# Fitting a nanobody to the ribosomal silencing factor RsfS

A surface that mixes hydrophobic and charged side chains poses a chemical problem: covering the former releases water favorably, while burying the latter without partners is costly. This site on RsfS from Geobacteraceae presented such a mixture to a 122-residue nanobody. All structures and outcomes here were computed, and none was measured in a laboratory.

Target sequence: MQDKEILTAEERAIKCAAFALDKKALDVKVLEIKKISSIADYLVLATGRSDRQVMAMADSVKQSMKPFDRPIDMEGYEQGRWVVIDYGDVIVHLFLEEVRKIYNLDELWQRAPQIEIPEEYLWENKGA

Starting nanobody: QVQLQESGGGLVQPGGSLRLSCAASGFTFRFSAMSWVRQAPGEGREWVSSIIEIIDATYYADSVKGRFTIARDNVKNTLYLLMDSLKSDDTAVYYCAKGPGGTLSIDEFDYWGQGTQVTVSS

Predicted complex (target, then binder):
Amino acid sequence: MQDKEILTAEERAIKCAAFALDKKALDVKVLEIKKISSIADYLVLATGRSDRQVMAMADSVKQSMKPFDRPIDMEGYEQGRWVVIDYGDVIVHLFLEEVRKIYNLDELWQRAPQIEIPEEYLWENKGA
Amino acid sequence: QVQLQESGGGLVQPGGSLRLSCAASGFTFRFSAMSWVRQAPGEGREWVSSIIEIIDATYYADSVKGRFTIARDNVKNTLYLLMDSLKSDDTAVYYCAKGPGGTLSIDEFDYWGQGTQVTVSS
């Protein structure tokens, strides 16, 4: 019998990143922002190459997170250009590559500490 | 049901100031882009300003930069546009609007208020 799993915000943020990576997400980052913003404790940033990939990443995160957390809100899903999934203390941002570049989001949050994503989740480390 | 309602428009002298409000109802999210758009007589709609709260960023059209300030009150679920140093060219109907996610593109806005008239008259 499996005990109920208690996950911290950091662990949930890493799970969100892993589930986006299951759909071959690019440029995935987990940022600790609790010391520099009151909007959340962690941000998860991930990029898709097409609107359909962004939607698939959103589906993967939402479905796979069901045992651990429920989103308070999700927006932008149907357009697949910039999807936000709000878990309260964790916010997931899924972007088309062009949207991420236009808003310069990586520079905006450049000073936030990054949390390292375990290598077992990185699809690039698998053979070609 | 999403509703956006502007208020605070009126008649003002050049160089004057005005504060517009946009009361939001029918949704409770805090993490979407909200925008102001204006339409002058005989012209198309012109994007004025946006706030993207989830990245703590504000954006302004060149025509209003330095004179207008966009702000949001999450407790009241209200968007503001503080307009200073008003000119006759600022005369327009002002709308608040939102689209999906963080879009700043007018073509993607799917919820619009009814508008509030601002008239700058010498």

Residues are numbered sequentially along each chain, not by an antibody scheme. Every mutation was in the nanobody, and each mutant was compared with the parent sequence, the best design up to that point.

## I52V+G101N

The first mutant altered I52 in the binding loop CDR2 and G101 in CDR3. Their contacts were unknown, because the starting nanobody could not be placed reliably on RsfS. Predicted binding resembled that of the parent sequence, which was retained. The mutant's placement was also uncertain.

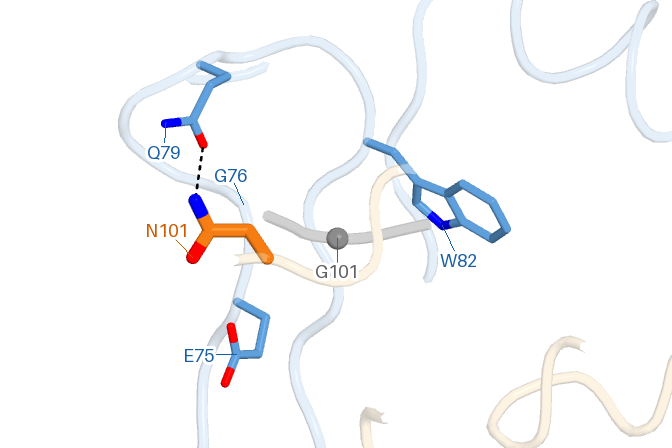
G101N near target E75, G76, Q79 and W82, with the old residue gray, the new one orange and the target's residues blue. Dashes in these pictures mark polar contacts in a single prediction; the description keeps to bonds found in a majority of the models.

## Y59Q

Y59Q replaced a CDR2 tyrosine, its partners undefined, with glutamine. Recognition of the target was predicted to deteriorate, and the mutation was dropped. No dependable structure explained why.

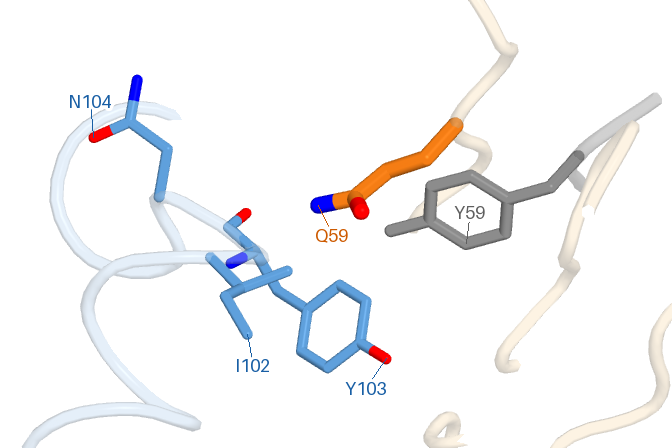
Y59Q near target I102, Y103 and N104.

## I52Y

I52Y put an aromatic ring at a CDR2 position whose contacts were still unknown. It made the nanobody a looser binder in the prediction, so isoleucine stayed. The binding geometry remained unresolved.

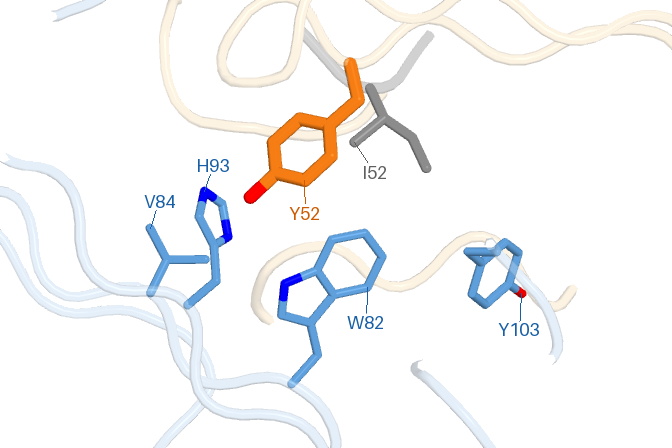
I52Y near target W82, V84, H93 and Y103.

## G101L

G101L gave a hydrophobic side chain to a CDR3 glycine with no established contacts. Computed affinity improved greatly, and this mutant became the parent sequence. The nanobody now adopted a well-defined position, with L101 against W82 and V84 on a target strand. Leucine probably supplied an anchor by covering these nonpolar side chains.

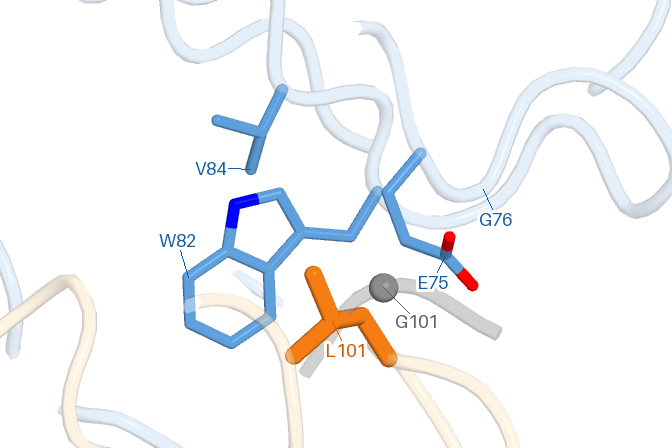
G101L near target E75, G76, W82 and V84.

## I52N+I55E

I52N+I55E made two CDR2 isoleucines polar. I52 had touched target W82 and Y103, and I55 target W82 and L108. Carrying both mutations, the nanobody was expected to attach far less firmly, and they were discarded. It no longer had a reliable placement, plausibly because polar groups suited this hydrophobic patch poorly.

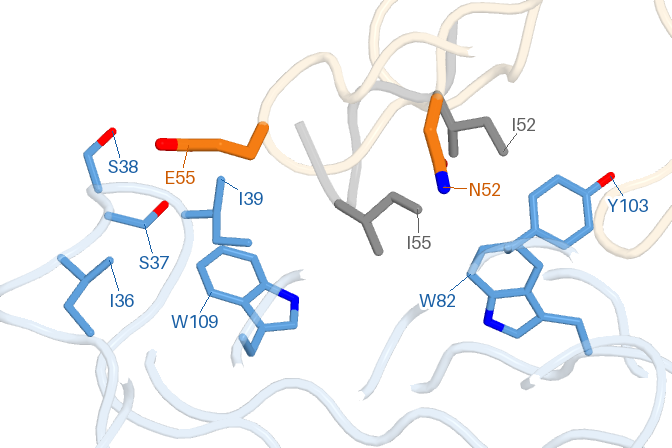
I52N+I55E laid onto the parent's pose, near target I39, W82, Y103 and W109.

## Y59I

Y59I removed a CDR2 tyrosine that lay against target Y103 and hydrogen-bonded to its backbone. Predicted binding trailed that of the parent sequence, which was kept. Isoleucine still touched Y103 but could not form the bond, and nanobody A57 lost contact with target L108. Either loss may have mattered.

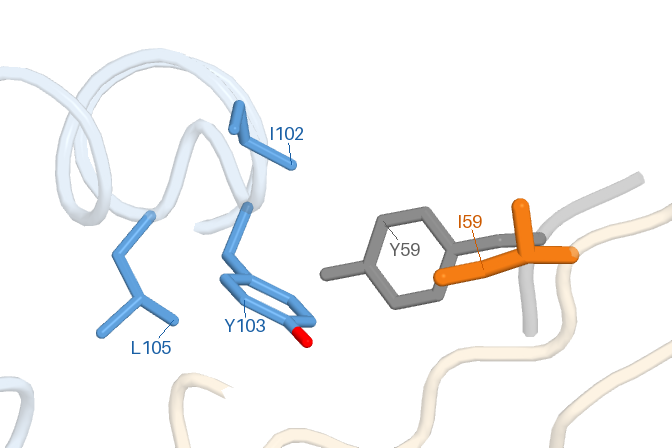
Y59I near target I102, Y103 and L105.

## I55L

I55L moved the branch point of a CDR2 side chain resting on target W82 and L108. Recognition was predicted to deteriorate, so isoleucine remained. Leucine kept both partners and added target L105, while nanobody R30 gained a hydrogen bond to the backbone of target I39. These contacts did not explain the decline.

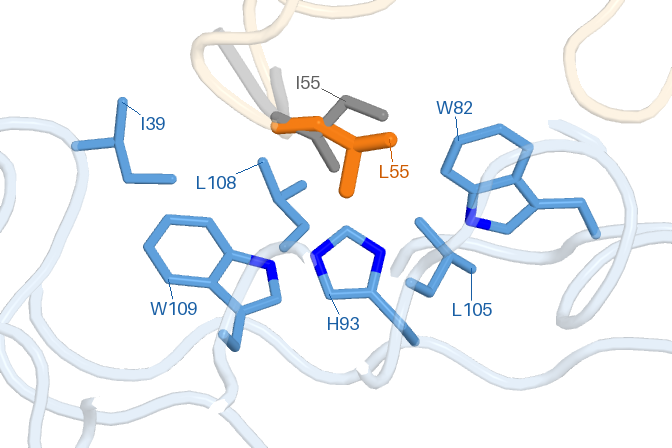
I55L near target W82, L105, L108 and W109.

## R30E+Y59F

R30E reversed a CDR1 charge that formed a salt bridge with target D86, and Y59F removed the hydroxyl from the tyrosine bonded to target Y103. The pair gave a looser predicted binder and was set aside. E30 had no stable partner, F59 touched Y103 without the hydrogen bond, and nanobody F31 lost target E75. Either missing polar interaction could have contributed.

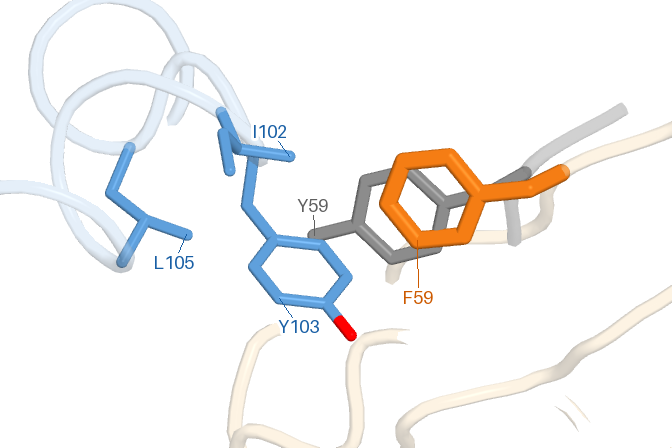
Y59F near target I102, Y103 and L105.

## I54Y

I54Y enlarged a CDR2 residue lying on the target's strand residues V84, I91 and H93. Computed affinity was on par with that of the parent sequence, which stood. Tyrosine contacted V84 and H93 but not I91, suggesting that a ring was tolerated without offering an advantage.

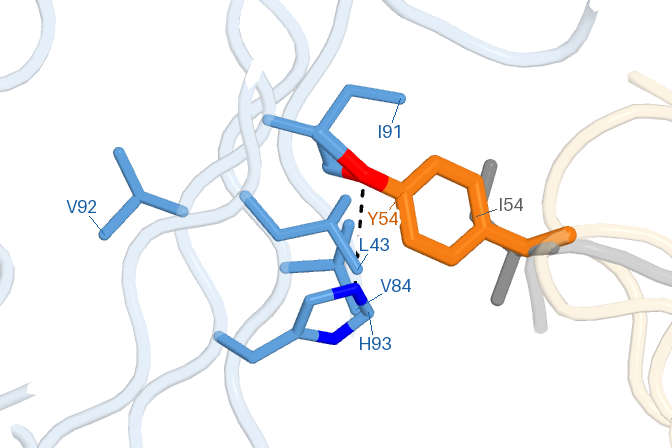
I54Y near target V84, I91 and H93.

## A33I+G102W

A33I+G102W enlarged two small residues. A33 in CDR1 had no persistent contact, and G102 in CDR3 only grazed target R81, W82, V99 and Y103. Carrying both, the nanobody was expected to attach more firmly, and it became the parent sequence.

I33 met target Y103, while W102 lay against target G76, Q79 and R81, with a backbone hydrogen bond to R81. Nanobody L104 gained target V99, and F31 lost target D86. The larger side chains probably filled vacant space, although their separate contributions were unknown.

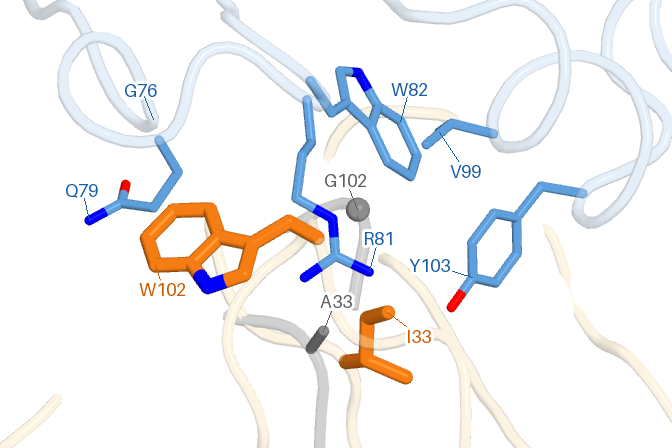
A33I+G102W near target G76, Q79, R81 and Y103.

## L101D

L101D placed a carboxylate where the CDR3 leucine covered target W82 and V84. Predicted binding fell far behind that of the parent sequence, so leucine stayed. Aspartate touched only target Q79, and neighboring contacts rearranged, with nanobody I33 and I54 losing target Y103 and H93, respectively. This supported the idea of a hydrophobic anchor at position 101.

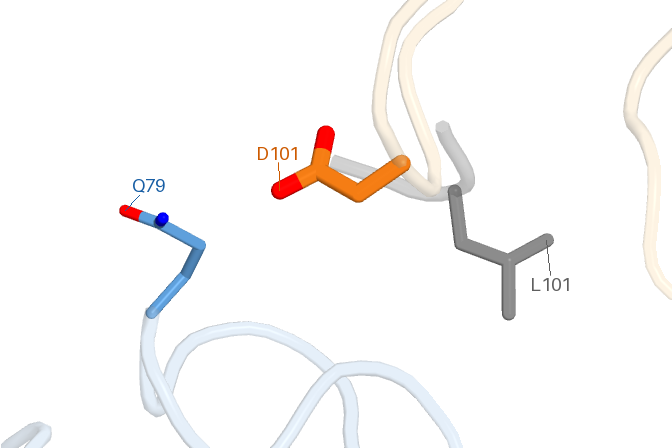
L101D near target Q79, with the parent laid onto the mutant's pose.

## F31Y

F31Y added a hydroxyl to a CDR1 ring touching target D73, E75 and V84. Recognition was predicted to improve, and the mutation joined the parent sequence. Tyrosine kept D73 and E75 and exchanged V84 for target D86, to which it hydrogen-bonded. That bond probably outweighed the losses, which included the contact of nanobody L104 with target V99.

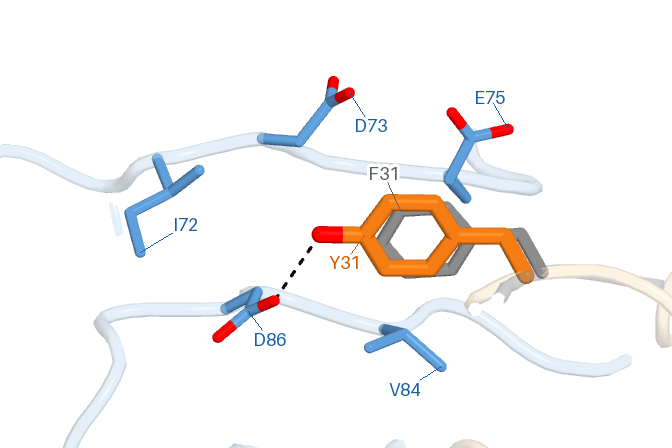
F31Y near target D73, E75, V84 and D86.

## Y31R

Y31R substituted a positive charge for the tyrosine among target D73, E75 and D86. It made the nanobody a far looser binder in the prediction and was rejected. Arginine formed salt bridges with D73 and E75 but lost D86. Complementary charge apparently could not replace a rigid ring holding its hydroxyl against D86.

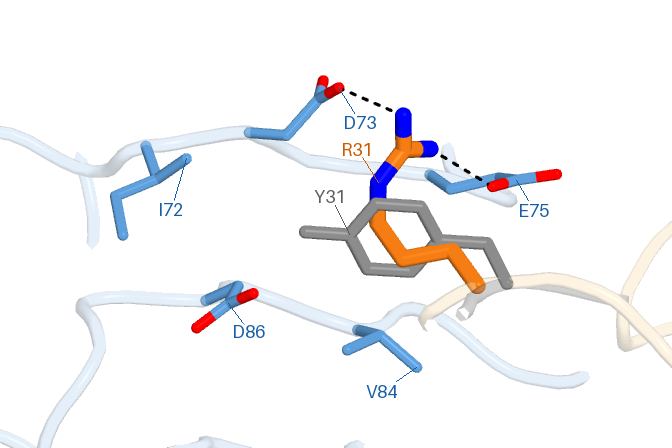
Y31R near target D73, E75 and D86.

## R30Y+E53D

R30Y replaced the arginine paired with target D86, and E53D shortened a CDR2 glutamate that brushed target I39. Computed affinity declined sharply, and neither was kept. Y30 hydrogen-bonded to the backbone of I39, while D53 remained marginal. Nanobody W102 lost target G76 and its bond to R81, and L104 lost target I102. The missing salt bridge and disturbed CDR3 may both have contributed.

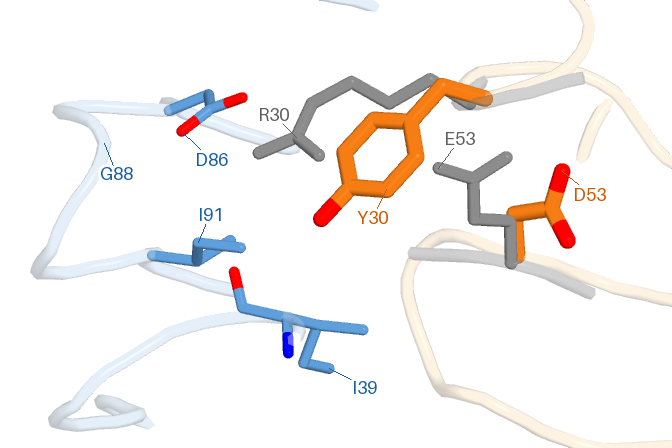
R30Y+E53D near target I39, D86, G88 and I91.

## Y31S

Y31S retained a hydroxyl but removed the ring lying on target D73, E75 and D86. Carrying serine, the nanobody was expected to attach much less firmly, so tyrosine remained. S31 touched only E75, and nanobody W102 and L104 also lost contacts. Serine was presumably too short to deliver its hydroxyl to D86.

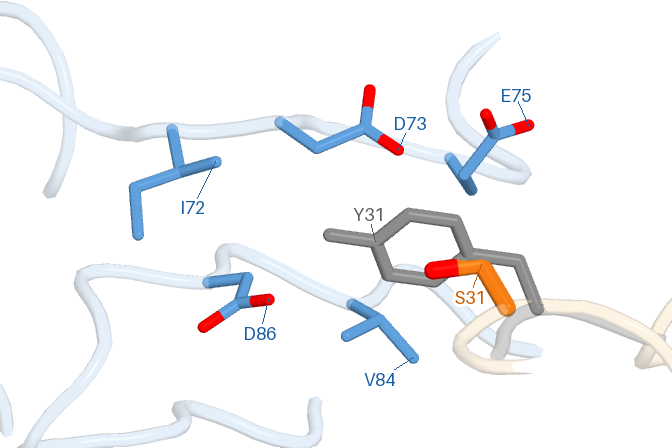
Y31S near target D73, E75 and D86.

## I54S+W102H

I54S+W102H introduced smaller, more polar residues where I54 touched target I91 and H93, and W102 touched target G76, Q79 and R81. Predicted binding lagged far behind that of the parent sequence, which was retained. S54 made a backbone hydrogen bond to H93, and H102 bonded to R81, but the I91 and G76 contacts disappeared. Hydrogen bonds apparently did not compensate for reduced nonpolar surface at one or both positions.

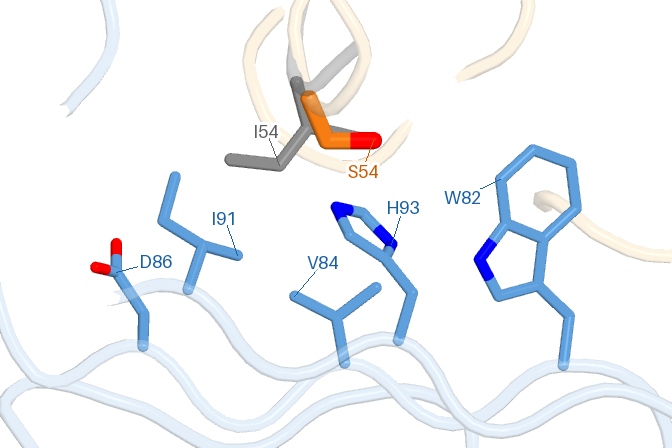
I54S near target V84, I91 and H93.

## I54L+I55L

I54L+I55L exchanged two CDR2 isoleucines for their isomer. I54 had contacted target I91 and H93, and I55 target W82, L105 and L108. The result was a looser predicted binder, which was dropped. L54 touched only target V84, and L55 traded L108 for target Y103. As with I55L alone, shape seemed to matter beyond hydrophobicity.

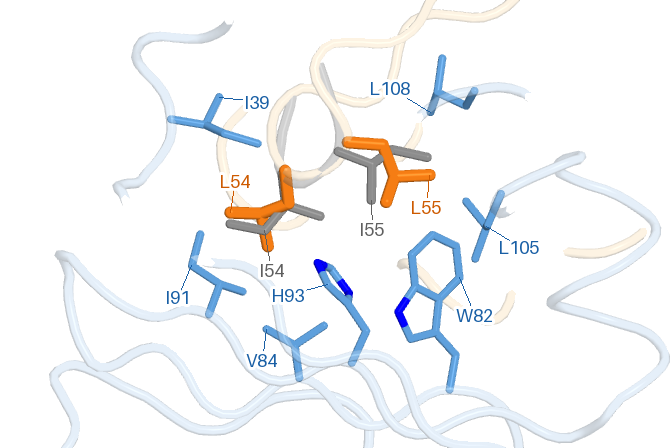
I54L+I55L near target W82, V84, I91, H93, L105 and L108.

## E53D+E108D

E53D+E108D shortened two glutamates: E53, which skimmed target I39, and E108 in CDR3, which formed a salt bridge with target R81. Computed affinity declined, and the parent sequence stood. D53 still skimmed I39, D108 had no stable partner, and nanobody D56 lost target W109. Aspartate may have been too short to reach R81, though E108D was never examined alone.

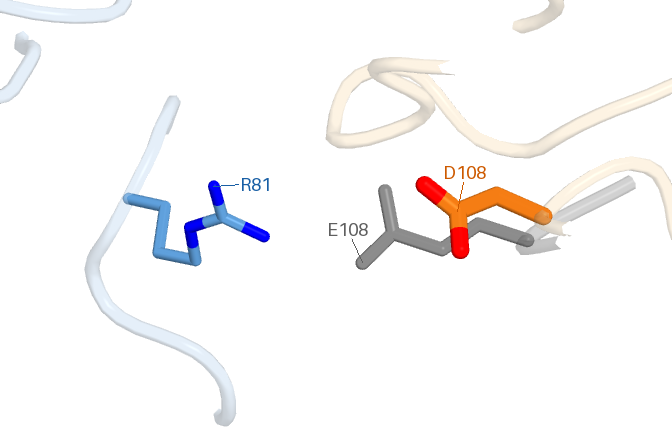
E108D near target R81.

## F31Y+A33I+G101L+G102W

The best design overall carried these four mutations and was predicted to bind far better than the starting nanobody.

Final sequence: QVQLQESGGGLVQPGGSLRLSCAASGFTFRYSIMSWVRQAPGEGREWVSSIIEIIDATYYADSVKGRFTIARDNVKNTLYLLMDSLKSDDTAVYYCAKGPLWTLSIDEFDYWGQGTQVTVSS

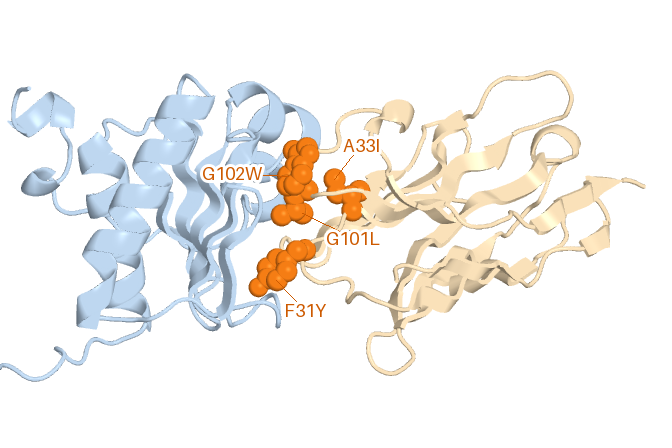
The final complex, with RsfS pale blue, the nanobody pale orange and side chains that differ from the start as orange spheres.

## What the predictions favor against RsfS

The predictions favored a hydrophobic center, with nanobody L101 on target W82 and V84, I52 on target W82 and Y103, and I55 on target W82, L105 and L108. Nanobody position 54 accepted isoleucine or tyrosine. The bulky I33 and W102, favored as a pair, extended this surface over target Y103 and R81.

Around that center, they favored polar groups with suitable reach: nanobody Y31 and R30 engaging target D86, Y59 bonding to the backbone of target Y103, and E108 pairing with target R81. The evidence for R30 and E108 came only from double mutants.

They disfavored small polar or acidic residues in the hydrophobic center, leucine at position 55, and replacement of either hydrogen-bonding tyrosine, even when, as with Y31R, the substitute formed new salt bridges.